# Designing a minibinder against a putative polyhydroxyalkanoate system protein

The target is a putative polyhydroxyalkanoate system protein from Chitinivorax.

Target sequence, possibly one domain of the protein: MAHISIERQHQLPLEKARQLVQQAAEQLKKDVGLDYRWSGDALHFDRPGVSGQFQVNDKHVKVDVKLGLLLSGLKGKIEQELAQYLDQYLK

Starting minibinder: DEEEEEELSFEELPKLAEELASGEVSEAKREKIKKKIIKNFKRLAREKGGKDEALGEALMIYFLYRKSDPEFANEVLVEVLEALKKAENQ

Backbone model:
């Protein structure tokens, strides 16, 4: 399995950072059908073939994703899209 | 067509997808890879418990290729949705 890990610093209040992460997750749900749930400071998504989480604190957001067999071959493309989503929402 | 389906394994899919993304294969082989990926989605959609994975992976492929190869992206969605409708009648 392939693994993607992306981290970004932010200068936002924690509550705003959590809100923006949830907005990014909502857009991913609309674009690629990934339902999500919060557990503490982590937003999790888990669907056959792709799973992961956004970990949010007052200084960083970290995204970790595991890819199934087919999508492992497309790790680079998927990583670019995830980074773009994160950068878009953590402006 | 069934013989080609027997050649496609789970272990081969990541390599085939990587080759497609690299652009280092002939046009003829690229088209064969695309067809094998679509056949895999159709097979997965018919398997018990495979519908969510087939749809989720197909949507990801569609999203990744919607601009660079819209014909492939559209074909993936059409074939998966048709396969899901066929499985629904069971």
């Amino acid at each position: 399995m392939a693994h993607i890990s992306i981290e970004r610093q932010h200068q936002l209040p924690l509550e705003k950072a959590r809100q923006l992460v949830q907005q990014a997750a909502e857009q991913l749900k609309k674009d690629v059908g990934l339902d999500y749930r919060w557990s503490g400071d982590a937003l999790h998504f888990d669907r056959p073939g792709v799973s992961g989480q956004f970990q949010v604190n007052d200084k960083h957001v970290k995204v970790d994703v595991k890819l199934g067999l087919l999508l492992s071959g497309l790790k680079g493309k998927i990583e670019q899209e995830l980074a773009q989503y994160l950068d878009q929402y953590l402006k | 067509d069934e013989e080609e389906e027997e050649e496609l394994s789970f272990e081969e899919l990541p390599k085939l997808a990587e080759e497609l993304a690299s652009g280092e294969v002939s046009e003829a082989k690229r088209e064969k890879i695309k067809k094998k990926i679509i056949k895999n989605f159709k097979r997965l959609a018919r398997e018990k418990g495979g519908k969510d994975e087939a749809l989720g992976e197909a949507l990801m492929i569609y999203f990744l290729y919607r601009k660079s190869d819209p014909e492939f992206a559209n074909e993936v969605l059409v074939e998966v949705l048709e396969a899901l409708k066929k499985a629904e009648n069971q």

All structures and binding effects here are computed, not measured.

## The third helix and its neighbors

What does Phe10Met + Ile37Met + Leu64Ile do to the starting design? Predicted binding is reduced, and the model cannot place the binder reliably. Phe10 and Ile37, in the first and second helices, originally touch target Leu69 and Leu70 respectively, while Leu64 in the third meets target Leu74, Lys77 and Ile78. All the replacements are hydrophobic, so shape may be the issue. The starting design remains the running best.

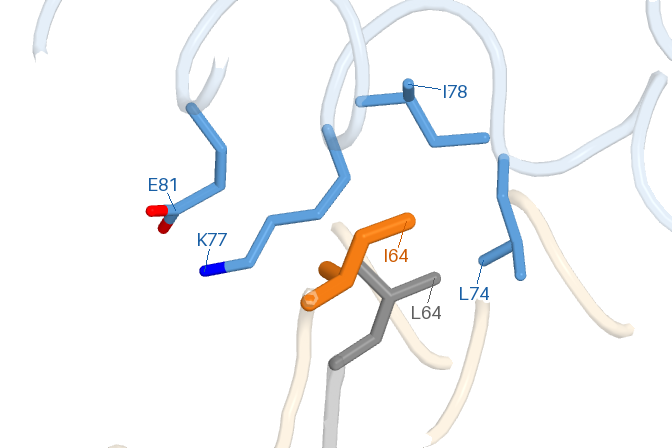
Leu64Ile near target Leu74, Lys77, Ile78 and Glu81, with the old side chain gray, the new one orange and target residues blue. These views use one predicted model apiece and draw its polar contacts as dashes; only those that persist from model to model count as bonds in the text.

How does Met60Ile, in the third helix, fare? It outperforms the start in silico and becomes the running best. Methionine lies against target Val32, Leu71 and Ile78; isoleucine trades Ile78 for Val50, and neighboring binder Ile61 picks up target Leu74. A shorter, less flexible side chain may let the helix settle more snugly on this hydrophobic patch.

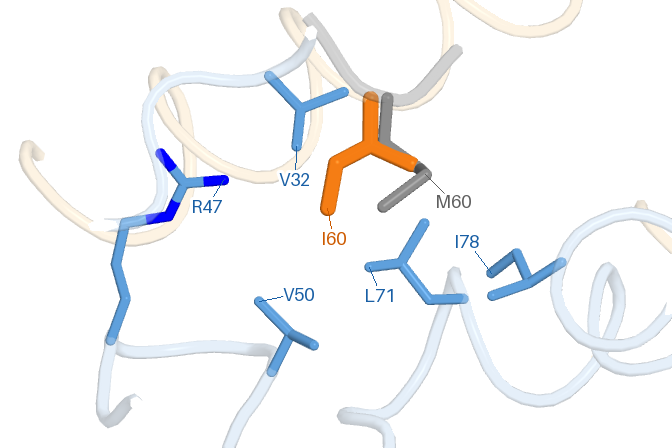
Met60Ile among target Val32, Arg47, Val50, Leu71 and Ile78.

What about Glu57Lys + Leu59Pro + Phe63His, along the same helix? The variant scores far below the running best, with no dependable model of the complex. Beforehand, Glu57 meets target Gly49 and Leu71, Leu59 grazes Val32 and Arg47, and Phe63 covers Asp31 and Val32. Proline, which cannot donate a backbone hydrogen bond, is a plausible helix-disrupting culprit, though it is not tested alone.

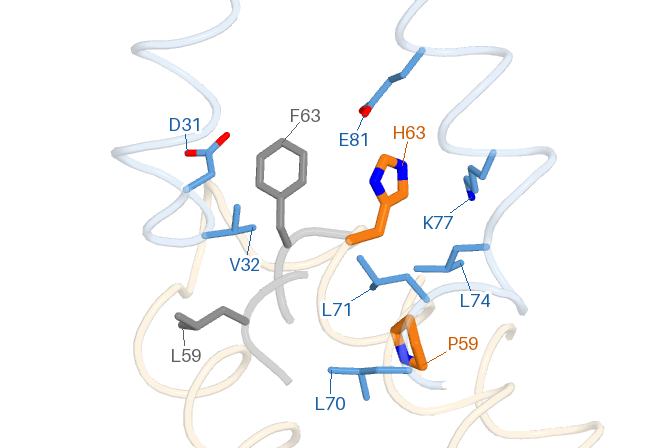
Phe63His and Leu59Pro, with target residues including Asp31, Val32 and Glu81.

Where does Asn40His + Phe63Tyr + Leu64Val land? It underperforms in silico. Tyr63 adds a hydrogen bond to target Tyr85, and His40, in the second helix, just reaches target Leu70. Of the target residues that Leu64 covers, however, valine keeps Lys77 and loses Leu74 and Ile78. That lost hydrophobic packing may outweigh the new bond.

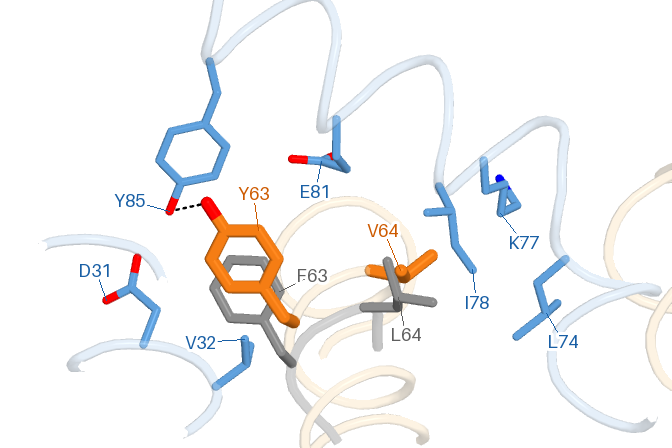
Phe63Tyr and Leu64Val, with target residues including Leu74, Lys77, Ile78 and Tyr85.

What happens with Gly56Trp, earlier in the third helix? Predicted binding is reduced. Glycine only brushes target Arg47, whereas tryptophan presses against Gly33, Leu34 and Arg47. The extra contact does not pay, perhaps because the helix runs too close to the target here for a large ring.

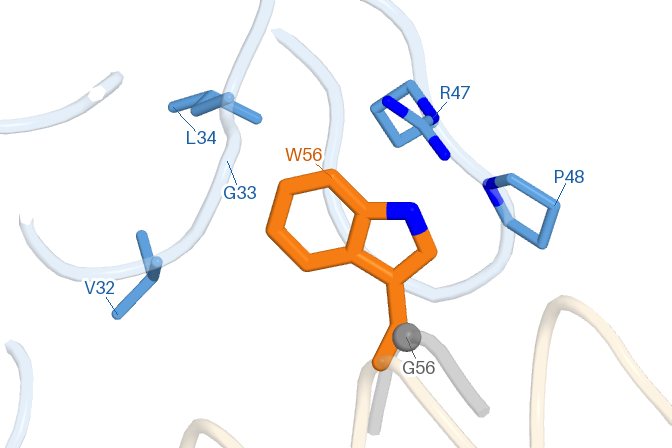
Gly56Trp beside target Gly33, Leu34, Arg47 and Pro48.

## The first helix and target residues 69 to 77

How does Ala17Leu, in the first helix, compare? It scores below the running best. Leucine touches the same target residues as alanine, Gly73 and Leu74. Meanwhile binder Phe10 loses target Leu69, and binder Ile37 and Ile61 lose Leu70. In this setting, the added bulk seems to shift nearby packing.

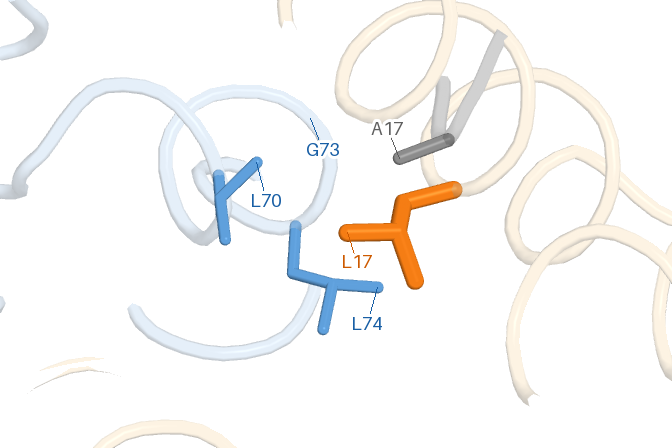
Ala17Leu facing target Leu70, Gly73 and Leu74.

What comes of Pro14Ser + Asp52Phe + Glu53Ser? Predicted binding is greatly reduced, and the binder's position becomes uncertain. In the running best, Pro14 rests on target Leu69, while Asp52 and Glu53 sit against the target's Pro48 loop. Removing both acids near the positively charged target Arg47 could be costly, but the mutations cannot be separated.

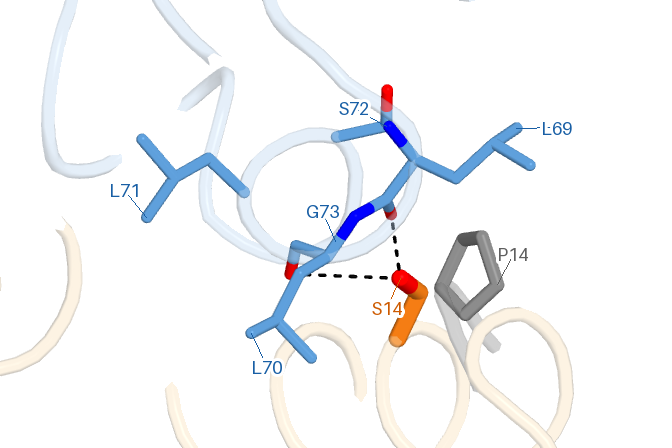
Pro14Ser beside target Leu69, Leu70 and Gly73.

And Phe10Asp + Tyr62Ser + Glu75Ala? This variant outperforms the running best in silico and replaces it. Asp10 still touches target Leu69, so that contact needs no aromatic ring. Binder positions 62 and 75, in the third and fourth helices, make no lasting target contact before or after. A salt bridge appears between binder Arg66 and target Glu81, which may help, though it is unclear which mutation brings it about.

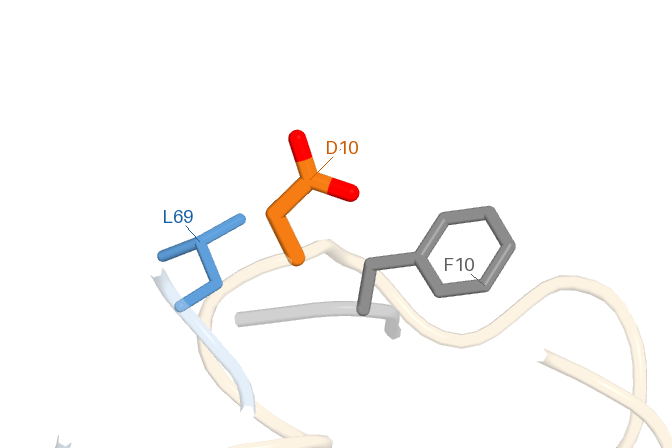
Phe10Asp next to target Leu69.

What is the effect of Ala21Gln, farther along the first helix? The variant underperforms in silico. Alanine touches target Lys77; glutamine extends to Leu74 and Gly76 too and hydrogen-bonds to the Lys77 backbone. These gains do not explain the result, although partly burying a polar amide can cost more than its bond repays.

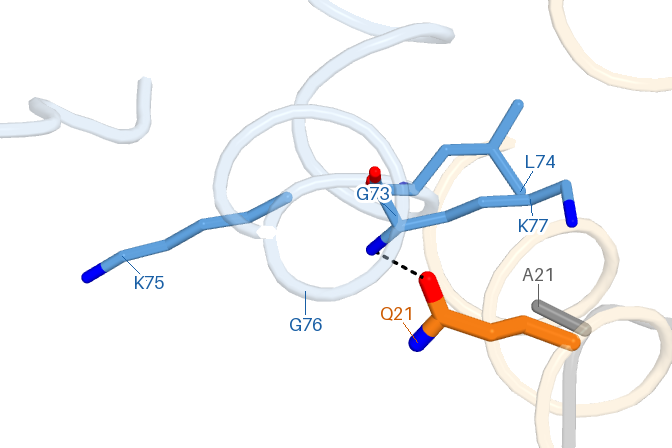
Ala21Gln near target Leu74, Gly76 and Lys77.

How does Ala17Leu + Glu18Lys + Tyr65Phe do? Predicted binding is essentially unchanged, and the running best stays. Leu17 now meets target Leu70 and Leu74, Lys18 keeps glutamate's contact with Gly73, and Phe65 moves from Lys77 to Leu74. Binder Glu57 gains target Leu70 as Ile61 loses it, suggesting packing that is rearranged with no net benefit.

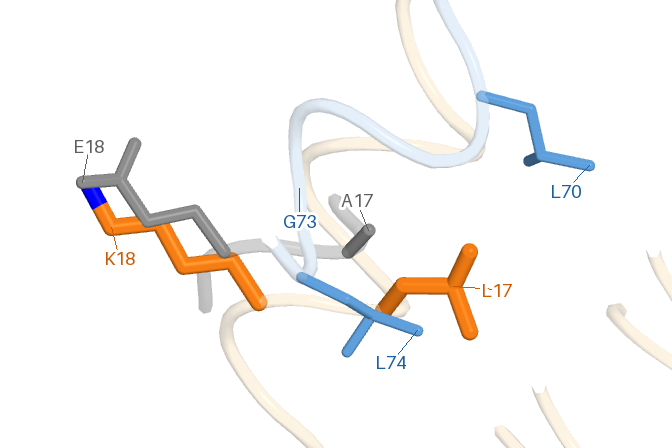
Ala17Leu and Glu18Lys, with target Leu70, Gly73 and Leu74.

## The third helix, from target Pro48 to Tyr85

What does Gly56Tyr + Ile61Tyr + Leu64Asp bring? It scores far below the running best, and no trustworthy binding pose emerges. Before the change, Gly56 makes a backbone hydrogen bond to target Arg47, Ile61 contacts Leu70, Leu71 and Leu74, and Leu64 covers Leu74, Lys77, Ile78 and Glu81. The tyrosines may crowd the interface, while aspartate would put a negative charge against hydrophobic residues and near target Glu81.

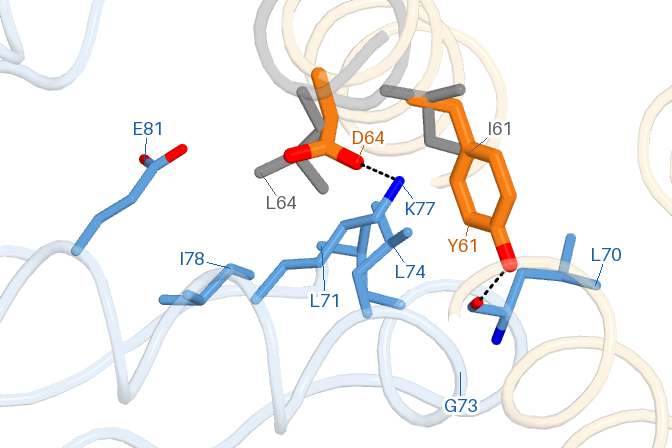
Leu64Asp and Ile61Tyr, with target residues including Leu71, Leu74, Ile78 and Glu81.

What about Glu18Tyr + Glu57Ile + Arg66Asn? Predicted binding is sharply reduced. Tyr18 still touches target Gly73, and Ile57 keeps Leu71 while exchanging Gly49 for Leu70. Short, neutral Asn66 cannot maintain arginine's salt bridge to target Glu81, and binder Gly56 loses its bond to target Arg47. Losing these polar anchors at both ends of the helix may explain the drop.

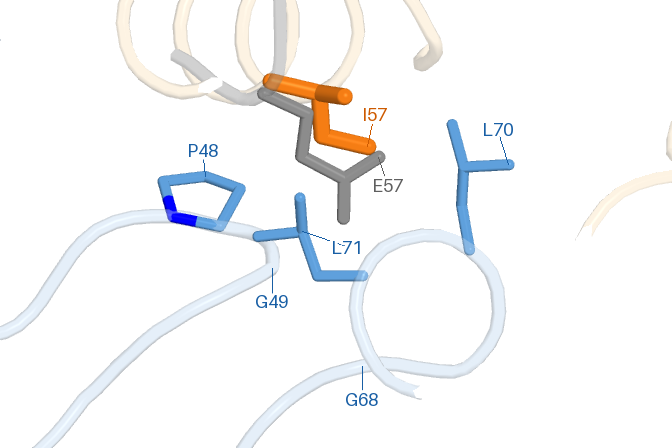
Glu57Ile near target Gly49, Leu70 and Leu71.

How does Gly56Ser + Glu57His + Phe63His turn out? Predicted binding is improved, making this the running best. Ser56 hydrogen-bonds to the backbone of target Pro48, replacing glycine's bond to Arg47, and His57 keeps the Leu71 contact. His63 covers target Asp31 and Val32 as phenylalanine does, but also bonds to Glu81 and Tyr85. Its polar ring seems suited to this mixed surface, which suggests that the earlier Phe63His variant suffers from its other mutations.

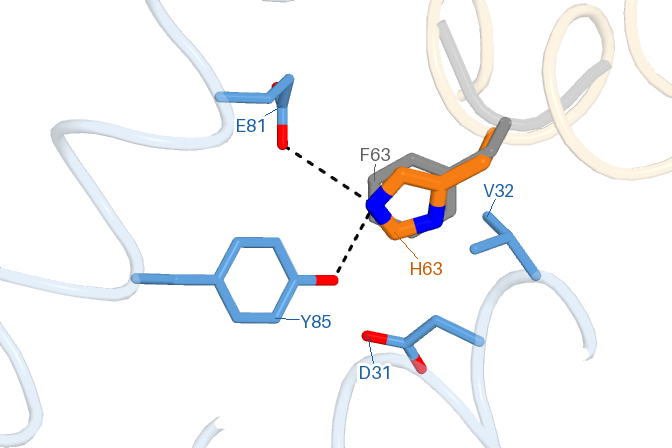
Phe63His among target Asp31, Val32, Glu81 and Tyr85.

## The hydrophobic patch and its rim

What happens with Pro14Ser + Ala17Leu? The pair scores above the running best and is carried forward. Proline only leans on target Leu69 and Leu70, whereas serine hydrogen-bonds to the backbone of Leu69 and Gly73. Leu17 adds target Leu70 to alanine's contact with Leu74. Both mutations appear earlier in variants that are not kept, so their value probably depends on context; serine may position the helix to accommodate leucine.

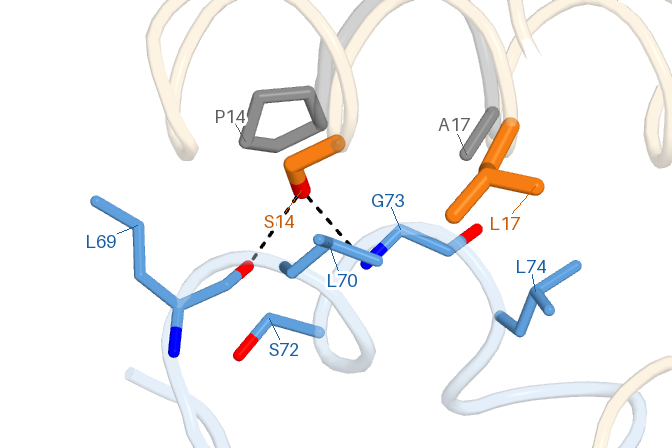
Pro14Ser and Ala17Leu against target Leu69, Leu70, Gly73 and Leu74.

Where does Asp10Ile + Ile60Phe rank? It falls below the running best in silico. Ile10 touches target Leu69 and Leu70, just as aspartate does. Phe60 spreads beyond target Arg47 and Leu71 to Val32, Val50 and Ile78, but binder Glu53 loses its contact with target Pro48, and Ser56 loses its bond there. The ring may be nudging the helix away from that loop.

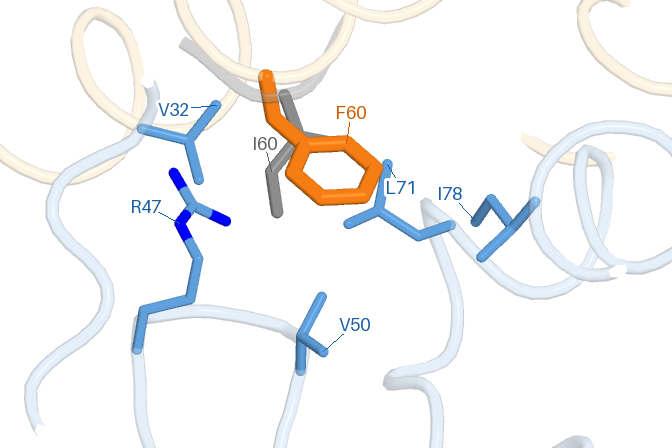
Ile60Phe among target Val32, Arg47, Val50, Leu71 and Ile78.

What does Glu18Lys + Phe41Leu + Leu59Arg do? Predicted binding is improved, and the variant takes over as the running best. Lys18 stays on target Gly73, while Leu41 has a lighter touch on Leu70 than phenylalanine. Arg59 preserves leucine's packing on target Val32 and adds a hydrogen bond to the Lys30 backbone. Binder Ile60 regains target Val32 and Val50, although Ser56 loses bonds to Arg47. Arginine's long stem and polar tip seem to suit this rim, but its contribution is not isolated.

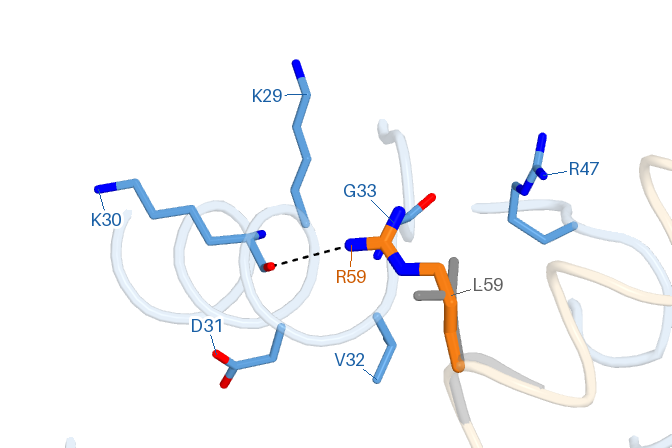
Leu59Arg near target Lys30, Val32 and Arg47.

How does Ile60Phe behave alone? It underperforms in silico. The ring keeps isoleucine's contacts with target Val32, Val50 and Leu71 and adds Leu34, while binder Arg59 ends up near the like-charged target Arg47. As both Phe60 variants score lower, the ring may be too large to fit without disturbing its neighbors.

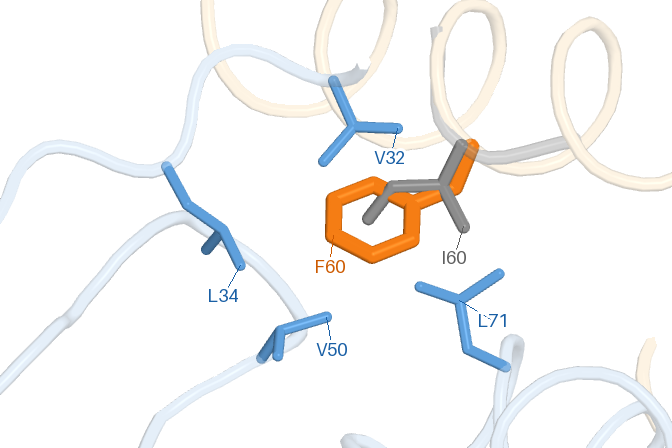
Ile60Phe among target Val32, Leu34, Val50 and Leu71.

What about Glu5Asn + Glu6Ala + Glu82Asp? Predicted binding is about the same, so the running best is retained. Binder positions 5 and 6 lie in a loop and 82 in the fourth helix. None steadily touches the target before or after, which fits the lack of effect.

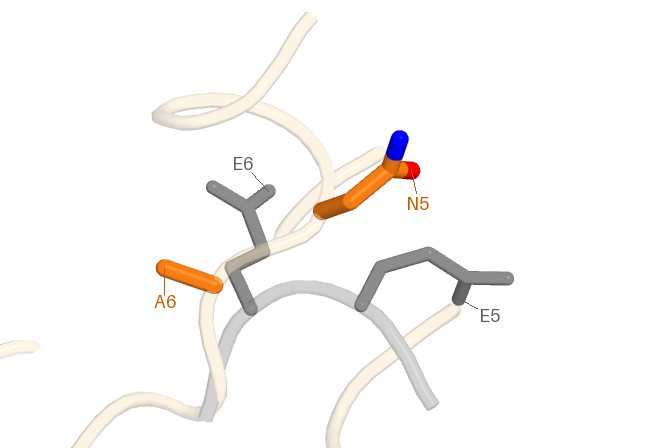
Glu5Asn and Glu6Ala, with the old binder overlaid on the new pose and no target residue close enough to draw.

What results from Lys18Arg + Ser56Thr + Leu64Tyr? The variant scores far below the running best. Arg18 keeps the contact with target Gly73, but branched Thr56 loses serine's bond to the Pro48 backbone. Tyr64 gains a hydrogen bond to target Glu81 while giving up Leu74. Binder Arg59 and His63 also lose their bonds to target Lys30 and Tyr85, respectively, suggesting that added bulk unsettles the whole helix.

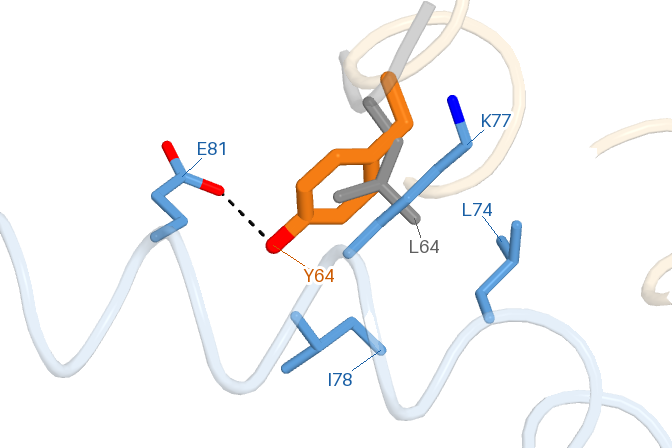
Leu64Tyr near target Leu74, Lys77, Ile78 and Glu81.

## What this target wants from a binder

The best design overall is the running best established by Glu18Lys + Phe41Leu + Leu59Arg. It scores far above the start in silico, with a confidently predicted interface.

Final sequence: DEEEEEELSDEELSKLLKELASGEVSEAKREKIKKKIIKNLKRLAREKGGKDEALSHARIISHLYRKSDPEFANAVLVEVLEALKKAENQ

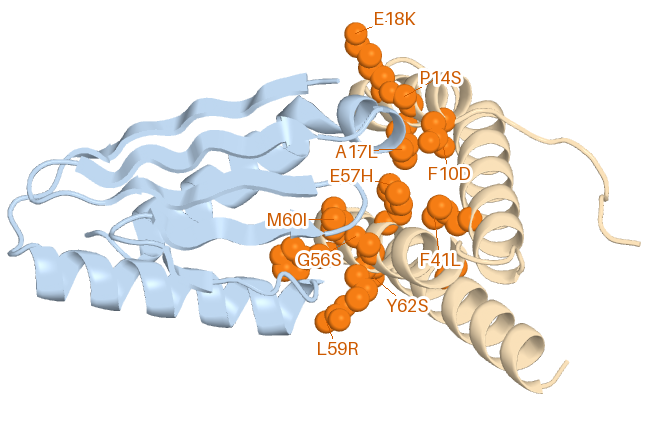
The final complex, with the target pale blue, the binder pale orange and side chains that differ from the start as orange spheres.

The predictions favor medium-sized aliphatic side chains at the center: binder Ile60 on target Val32, Val50 and Leu71, and binder Leu64 on target Leu74, Lys77 and Ile78. In the first helix, they favor Ser14 bonding to the target backbone together with Leu17 on target Leu70 and Leu74, and a small Ala21 against target Lys77.

At the rim, they favor polar groups with a partner in reach. Binder Asp52 pairs with target Arg47, Ser56 with the Pro48 backbone, Arg59 with the Lys30 backbone, His63 with Glu81 and Tyr85, and Arg66 with Glu81. Support for most of these comes from combined mutations, so their individual worth is uncertain.

The predictions disfavor large rings at binder positions 56 and 60 and glutamine at 21. Less directly, they argue against proline within the third helix, replacing Leu64 and removing Arg66. Extra contacts alone are a poor guide: the preferred side chains fit while leaving their neighbors' key interactions intact.